User: The target is a bacterial VOC domain-containing protein: MPRRVALVSLLVADYDEAIAFYVGKLGFSLVEDTDMGHGKRWVVVSPGGDGTQFLLARAVGEQAEAIGRQGGGRVWLFLHTDDFAGDHARMSQAGVRFLEEPRHEAYGTVVVFEDLSGNRWDLMQPKA

The starting nanobody, numbered sequentially: QVQLQESGGGSVQPGGSLTLSCAASGYKDGYYSSGWFRQAPGKENEGVAAILYLASITTYADSVKGRFTISRDNAKDTVYLRMNSLKPEDTAIYYCASRVRIRGGRFSADYWGQGTQVTVSS

Predicted structure:
């Protein structure tokens, strides 16, 4: 049986703020949002496709210090797209912070953006 | 497009059992939470049971807890609702649903089947 990473946890300060960003600005789908009791929620968003999904995990205690720092200052996550121009334009219009102009490299078109917490992602369209 | 097709509905006497099945297809991004909803004549649609995708956590409406069991066979992309100790109050159209969410005890979903009738009468 092949192994895959099913979920990556994104530490966030607030569930609803995070949903507004990932669903409303990045265009992800809200896959699960279920009360677990004691203020805890199980919230999962998907960028689409059949790959890894993301758990929006509200940080508690010392976890709060890791919000926005899960990649240690590097580009942490790599979001592939088959419509770079469309996604870049839509995300820009929604107010997503891009740290550079798009670059056209031998391996594809790429741009670094920040999520709501400050983690860095690549938006990338690989060359066919 | 996600498509959901229910089966297994029918008529039974009070105290009887039925198992509903829901075959799913058309998922683009893999696995979704699943659930069952029902609508009795003259009543609002209500969530009955849900099974979360990765945590495999199940949740039930209070009215069916202990009598109904939701389960999933990922190899067949099929969700089941085993209904035991059926009561006349369980009479409803039952809908399979996907991308089920539960907030404040309230169920919601993004994708819906066509429904299957369950009738419990003497």
């Amino acid at each position: 049986m092949p192994r895959r990473v099913a979920l990556v946890s994104l530490l966030v300060a607030d569930y609803d703020e995070a949903i507004a960003f990932y669903v409303g600005k990045l265009g992800f789908s809200l896959v699960e949002d279920t009360d677990m009791g004691h203020g805890k929620r199980w919230v999962v968003v998907s960028p689409g496709g059949d790959g890894t999904q993301f758990l929006l995990a509200r940080a508690v205690g010392e976890q709060a210090e890791a919000i926005g720092r899960q990649g240690g200052g590097r580009v942490w996550l790599f979001l592939h797209t088959d419509d770079f121009a469309g996604d870049h334009a839509r995300m820009s219009q929604a107010g997503v912070r891009f740290l550079e102009e798009p670059r056209h490299e031998a391996y594809g078109t790429v741009v670094v953006f920040e999520d709501l917490s400050g983690n860095r992602w690549d938006l990338m369209q690989p060359k066919a | 497009q996600v498509q959901l097709q229910e089966s297994g509905g029918g008529s039974v006497q009070p105290g009887g059992s039925l198992t509903l099945s829901c075959a799913a297809s058309g998922y683009k991004d893999g696995y979704y939470s699943s659930g069952w909803f029902r609508q009795a004549p003259g009543k609002e649609n209500e969530g009955v049971a849900a099974i979360l995708y990765l945590a495999s956590i199940t949740t039930y409406a209070d009215s069916v807890k202990g009598r109904f069991t939701i389960s999933r066979d990922n190899a067949k992309d099929t969700v089941y609702l085993r209904m035991n100790s059926l009561k006349p109050e369980d009479t409803a159209i039952y809908y399979c649903a996907s991308r089920v969410r539960i907030r404040g005890g309230r169920f919601s979903a993004d994708y819906w089947g066509q429904g299957t009738q369950v009738t419990v009468s003497s």

All structures and binding effects here are computed, not observed.

Is G30S a predicted gain, loss or neutral for binding?

Reply: Neutral. The binder's Gly30, in CDR1, only grazes the target's Gly49 and Asp50, and serine makes no lasting contact, so little changes. The starting design remains the parent.

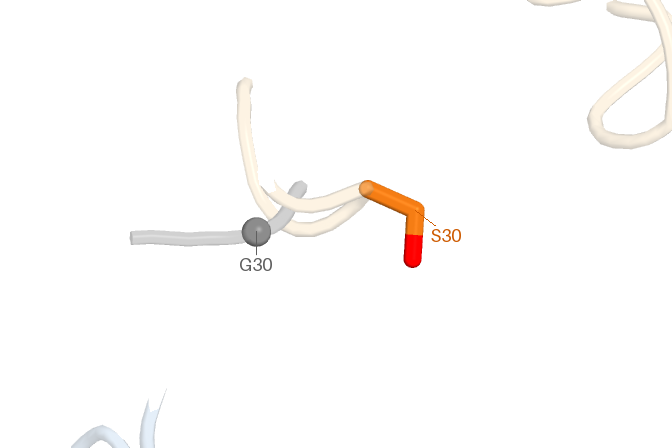
G30S, with the old binder laid onto the new pose and no target residue near enough to draw; close-ups show old side chains gray, new ones orange and target residues blue. Throughout, dashed lines are the polar contacts of just the one model drawn; the text follows the consensus of the predictions, so the two can differ.

User: Is A55I with R101K an upgrade over the parent?

Reply: Yes, a predicted upgrade, and this design becomes the parent. In CDR2, Ile55 rests against the target's Trp42 as alanine did, perhaps covering more of the ring. In CDR3, Lys101 keeps arginine's packing against the target's Leu30 and Asp33 but not Glu32. Either substitution could be responsible.

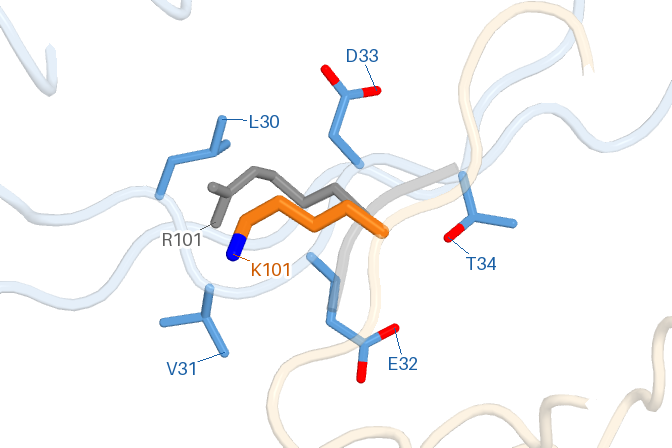
R101K beside target residues Leu30 through Thr34.

User: Is S33Y with L54V likely to gain or lose affinity?

Reply: Likely to lose a great deal. The parent's Ser33 touches and hydrogen-bonds to the target's Glu32, while its Leu54 lies against the target's Ala6 and Leu7. The variant cannot be placed reliably. Tyrosine may be too bulky, though the shorter valine could also contribute.

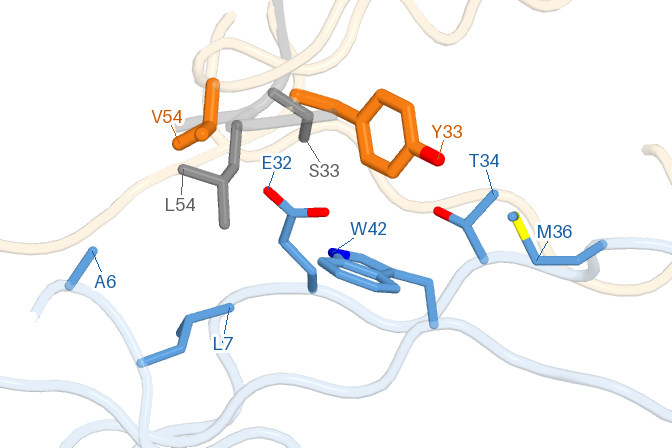
S33Y and L54V laid onto the parent's pose, near target Ala6, Leu7, Glu32, Thr34, Met36 and Trp42.

User: Does R99V with I102L weaken binding?

Reply: Yes, sharply, in the prediction. In CDR3, Val99 packs against the target's Val31, which arginine only brushed. Leu102 keeps isoleucine's backbone hydrogen bonds to the target's Asp33 and Asp35 and its packing against Thr34. These contacts don't explain the drop.

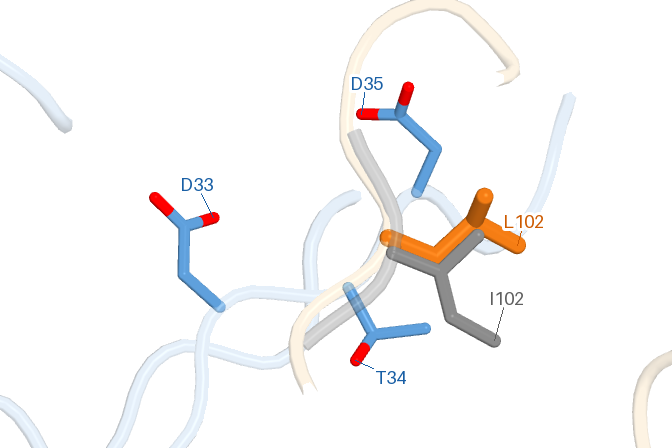
I102L beside target Asp33, Thr34 and Asp35.

User: Is Y53L with R103Q predicted to bind more strongly?

Reply: No, it appears far weaker, with no dependable pose. The parent's Tyr53 makes a backbone hydrogen bond with the target's Glu32, and its Arg103 forms salt bridges with the target's Asp33 and Asp35, despite the target's Arg41 nearby. Neutral glutamine cannot form those bridges, a plausible cause that can't be separated from Y53L.

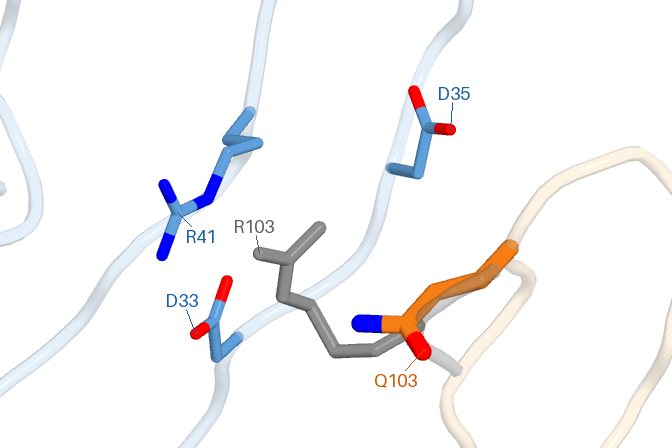
R103Q near target Asp33, Asp35 and Arg41.

User: Is binding preserved, improved or reduced following S33N?

Reply: Reduced, by the prediction. Like serine, Asn33 touches and hydrogen-bonds to the target's Glu32, but the binder's Tyr53 loses its backbone bond to that residue. The larger side chain may crowd this spot.

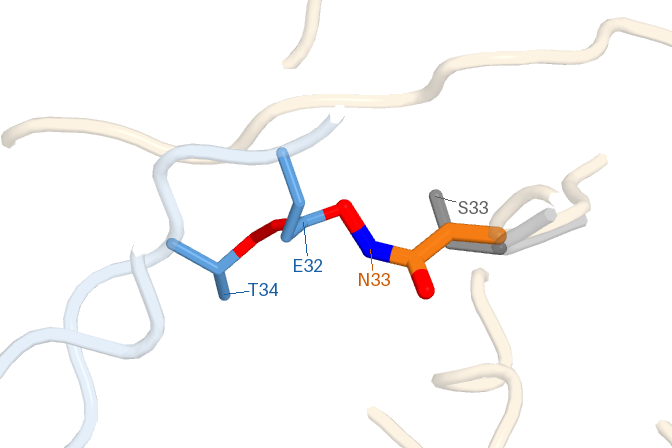
S33N beside target Glu32 and Thr34.

User: How would you label Y53H with R99I: gain, loss or neutral?

Reply: A predicted loss. His53 keeps the backbone bond to the target's Glu32, adds packing there and hydrogen-bonds to the target's Gln53. Ile99 packs against the target's Val31, which arginine hardly reached. The added contacts don't account for the result, although both designs replacing the binder's Arg99 have fared worse.

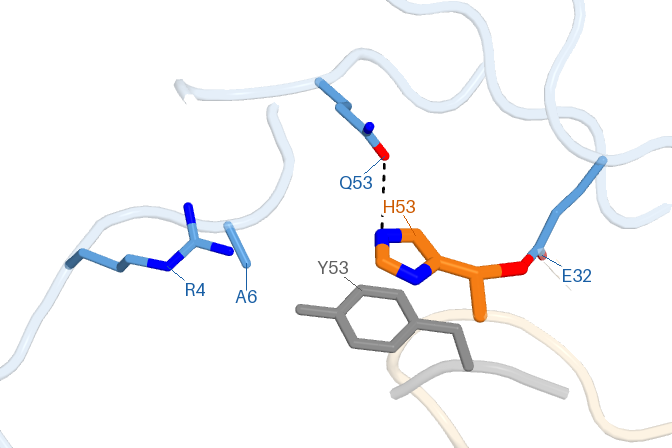
Y53H among target Arg4, Ala6, Glu32 and Gln53.

User: Does I55M with I102K improve on the parent?

Reply: No, it's a predicted downgrade. Met55 still leans on the target's Trp42. Lys102 retains the backbone bonds to the target's Asp33 and Asp35 but gives up isoleucine's packing against Thr34. A flexible, charged chain may suit that spot poorly, though methionine could share the cost.

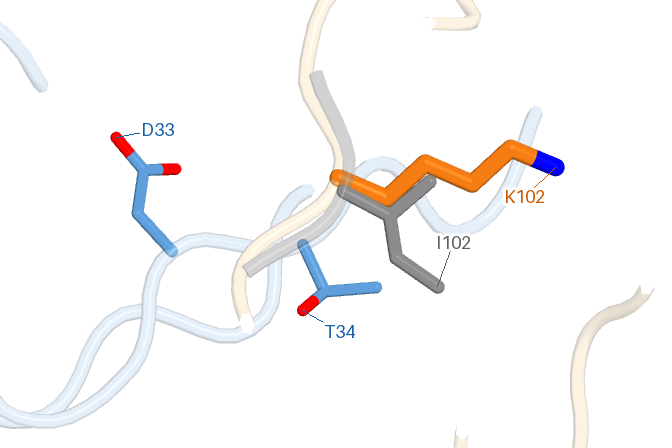
I102K beside target Asp33 and Thr34.

User: Would you expect S33G to gain or lose affinity?

Reply: It's likely to gain, and it becomes the parent. Gly33 gives up serine's packing against the target's Glu32 but keeps the backbone hydrogen bond, and the binder's Gly30 gains a backbone bond with the target's Gly49. Removing the side chain may let CDR1 settle closer, consistent with the poorer asparagine and tyrosine designs.

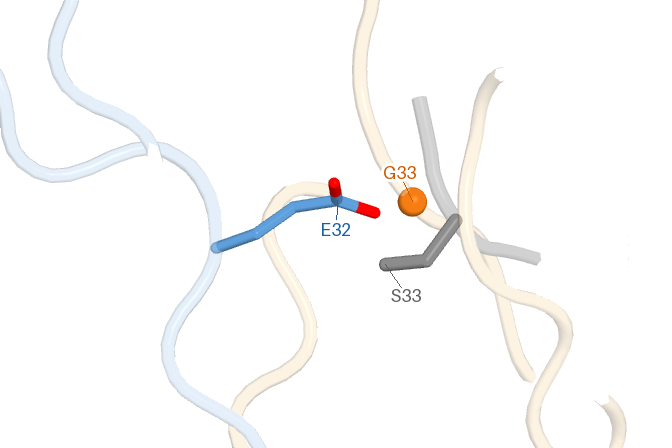
S33G beside target Glu32.

User: Does L52Y weaken binding?

Reply: Yes, the predicted loss is large. Leu52, in CDR2, packs against the target's Thr34 and Trp42; tyrosine adds a hydrogen bond to Thr34 but leaves Trp42. The binder's Asp29 and Gly30 also lose their backbone bonds to the target's Gly49, and Asp29 its bond to Gln53. New contacts, including a salt bridge from binder Lys28 to target Asp50, apparently don't compensate.

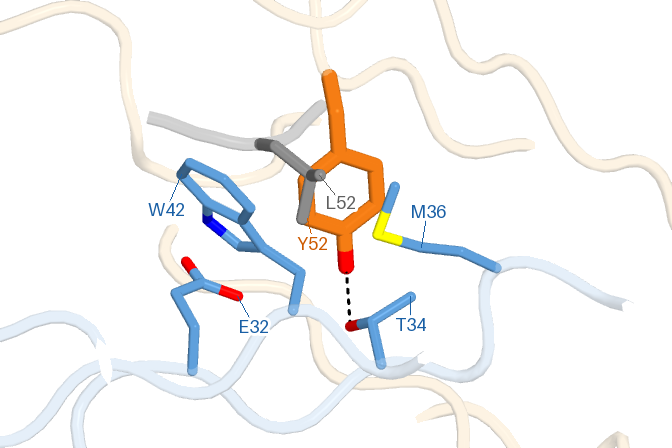
L52Y among target Glu32, Thr34, Met36 and Trp42.

User: Is G30T predicted to bind more strongly?

Reply: No, much more weakly, and its position on the target is uncertain. The parent's Gly30 bonds backbone to backbone with the target's Gly49, and branched threonine may not fit that close approach.

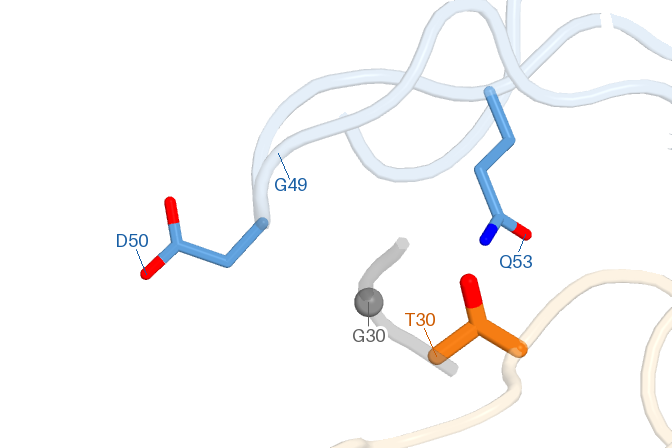
G30T laid onto the parent's pose, near target Gly49, Asp50 and Gln53.

User: Does G30E preserve, improve or reduce binding?

Reply: Predicted binding is greatly reduced, again without a trustworthy pose. Glutamate would bring bulk to the contact with the target's Gly49, and negative charge near its Asp50. Serine may have been tolerated earlier because it is small and that backbone bond had not formed.

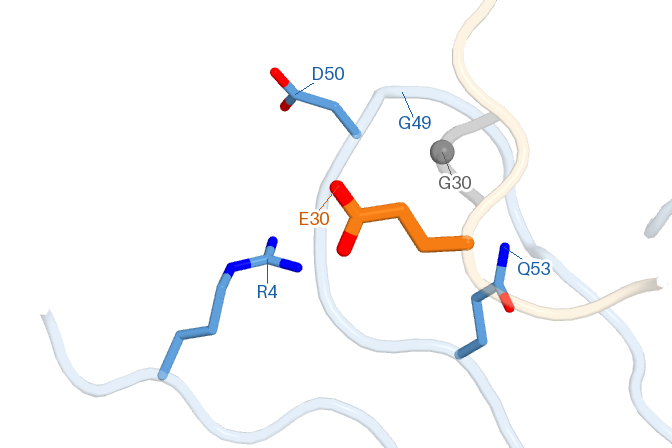
G30E laid onto the parent's pose, near target Arg4, Gly49, Asp50 and Gln53.

User: Is L52Y with I57F a gain, a loss or neutral?

Reply: A predicted gain, making it the new parent. Tyr52 hydrogen-bonds to the target's Thr34, this time keeping leucine's Trp42 contact and also reaching Glu32. Phe57 packs against the target's Met36, as isoleucine did. CDR1 rearranges, losing its bonds to the target's Gly49: binder Gly30 now bonds to target Gln53, and binder Tyr32 trades target Val31 for Leu7 and a backbone bond with Glu32. Since L52Y alone fared badly, Phe57 makes the difference, perhaps by helping seat the tyrosine.

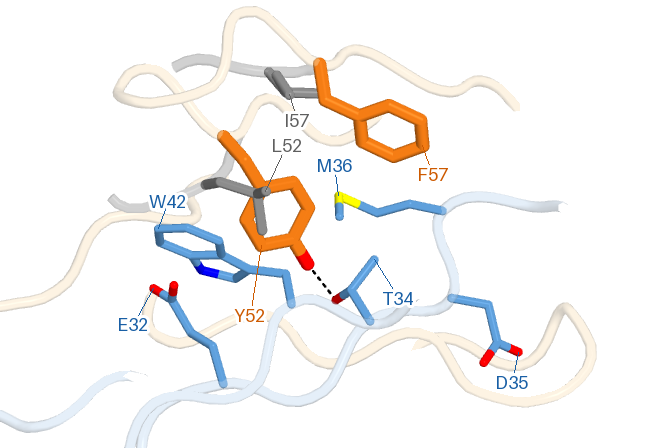
L52Y and I57F among target Glu32, Thr34, Asp35, Met36 and Trp42.

User: Is F57I with K101R an upgrade?

Reply: No, a steep predicted downgrade. Ile57 still meets the target's Met36, but Tyr52 loses its aromatic companion. The parent's Lys101 hydrogen-bonds to the backbone of target Leu30 and Val31; arginine keeps only the Leu30 bond. CDR1 also shifts: binder Tyr31 moves onto target Leu7 and Trp42, while binder Gly30 and Tyr32 lose their bonds to target Gln53 and Glu32. Either reversal may contribute.

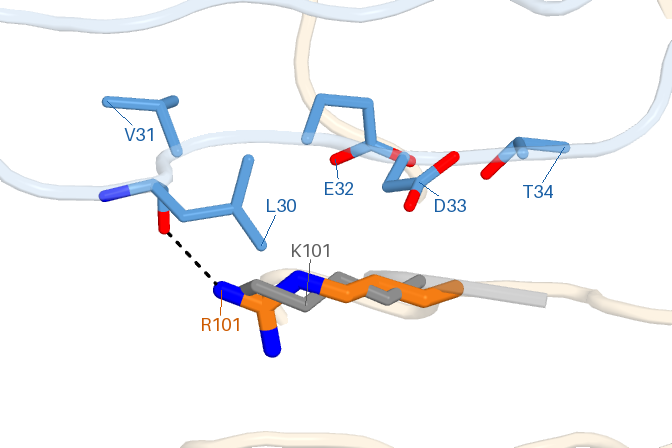
K101R beside target residues Leu30 through Thr34.

User: Is D29S with F57I likely to gain or lose affinity?

Reply: Likely to lose heavily. The parent's Asp29 only skims the target's Gly49 and Gln53, and serine holds no contact. Ile57 loses phenylalanine's hold on the target's Met36, and CDR1 shifts in the same way. Every design pairing Tyr52 with Ile57 has fared far worse, which points toward position 57.

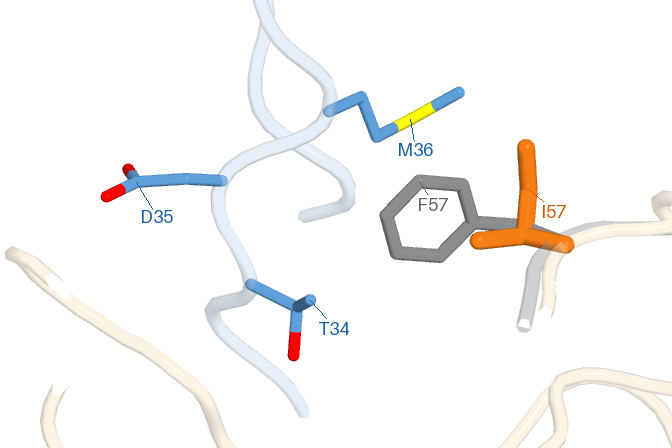
F57I near target Thr34, Asp35 and Met36.

User: Does D29F weaken binding?

Reply: Yes, it is predicted to. Phe29 finds no lasting contact to replace aspartate's slight ones, and the same CDR1 shift appears even with Phe57 retained. The binder's Asp29 may therefore matter for the loop's shape.

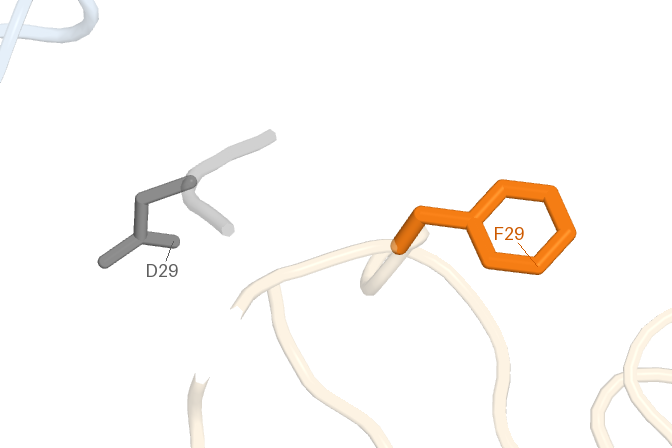
D29F, with the old binder laid onto the new pose and no target residue near enough to draw.

User: Is Y32F with K101R predicted to bind more strongly?

Reply: No, it appears far weaker. The parent's Tyr32 packs against the target's Leu7, Trp42 and Val44 and makes a backbone bond with Glu32. Phenylalanine, lacking the hydroxyl, loses that bond and lies against Val31, Glu32 and Val44, while binder Tyr31 takes over Leu7 and Trp42. Arg101 keeps both of lysine's backbone bonds but loses its packing against target Leu30 and Glu32. The two effects can't be separated.

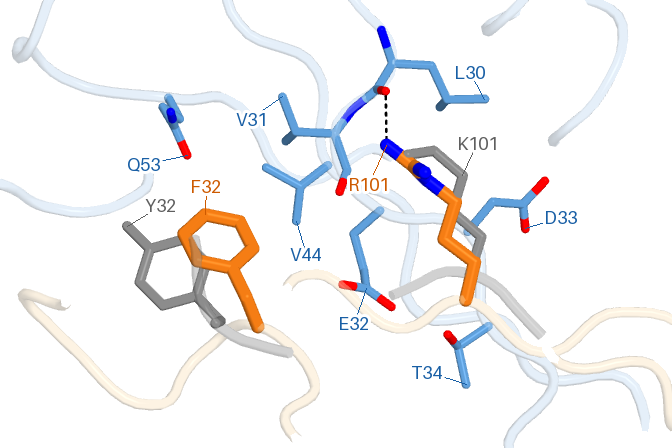
Y32F and K101R near target Leu30 through Thr34, Val44 and Gln53.

User: Is binding preserved, improved or reduced following F57M with I102N?

Reply: Greatly reduced in the prediction, with no convincing pose. The parent's Phe57 packs against the target's Met36, and its Ile102 against Thr34 while bonding along the backbone from Asp33 to Asp35. Flexible methionine and polar asparagine may each weaken that packing.

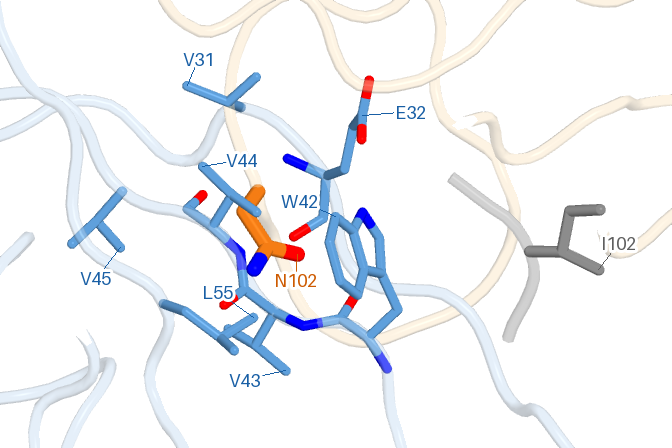
I102N laid onto the parent's pose, with target Val31, Glu32, Trp42 through Val45, and Leu55.

User: Which design is best overall, and what does this target want?

Reply: The best carries S33G, L52Y, A55I, I57F and R101K. It is predicted to bind far better than the start, with a confidently modelled interface.

Its sequence is: QVQLQESGGGSVQPGGSLTLSCAASGYKDGYYGSGWFRQAPGKENEGVAAIYYLISFTTYADSVKGRFTISRDNAKDTVYLRMNSLKPEDTAIYYCASRVKIRGGRFSADYWGQGTQVTVSS

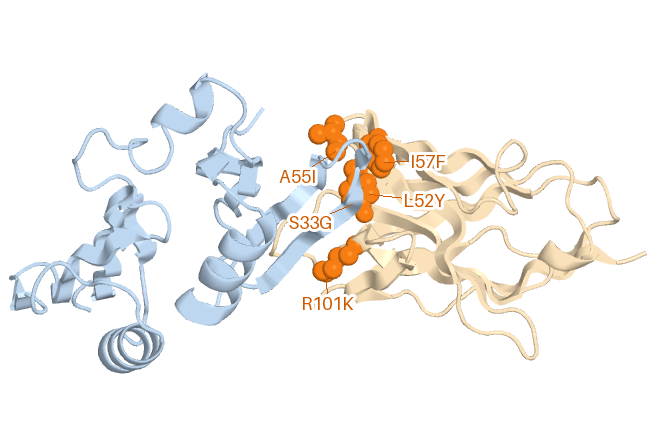
The final complex, target pale blue and binder pale orange, with side chains that differ from the start as orange spheres.

The predictions favor a binder that hydrogen-bonds along the target's Leu30 to Asp35 strand and covers the hydrophobic Leu7, Met36, Trp42 and Val44.

In CDR1, they favor glycine at 30 and 33, Tyr32 on the hydrophobic patch, and Asp29, probably for loop shape. In CDR2, they favor Tyr52 paired with aromatic Phe57, alongside hydrophobic Leu54 and Ile55, all around the target's Thr34, Met36 and Trp42. In CDR3, they favor Lys101 bonding to the target's backbone, branched Ile102 against its Thr34, and positively charged Arg103 facing its Asp33 and Asp35, though these three were only changed alongside other positions.

They disfavor larger side chains at binder positions 30 and 33, Tyr52 without Phe57 and, more tentatively, replacing Arg99. Added contacts alone are a poor guide, since several designs gain some while their predicted binding falls.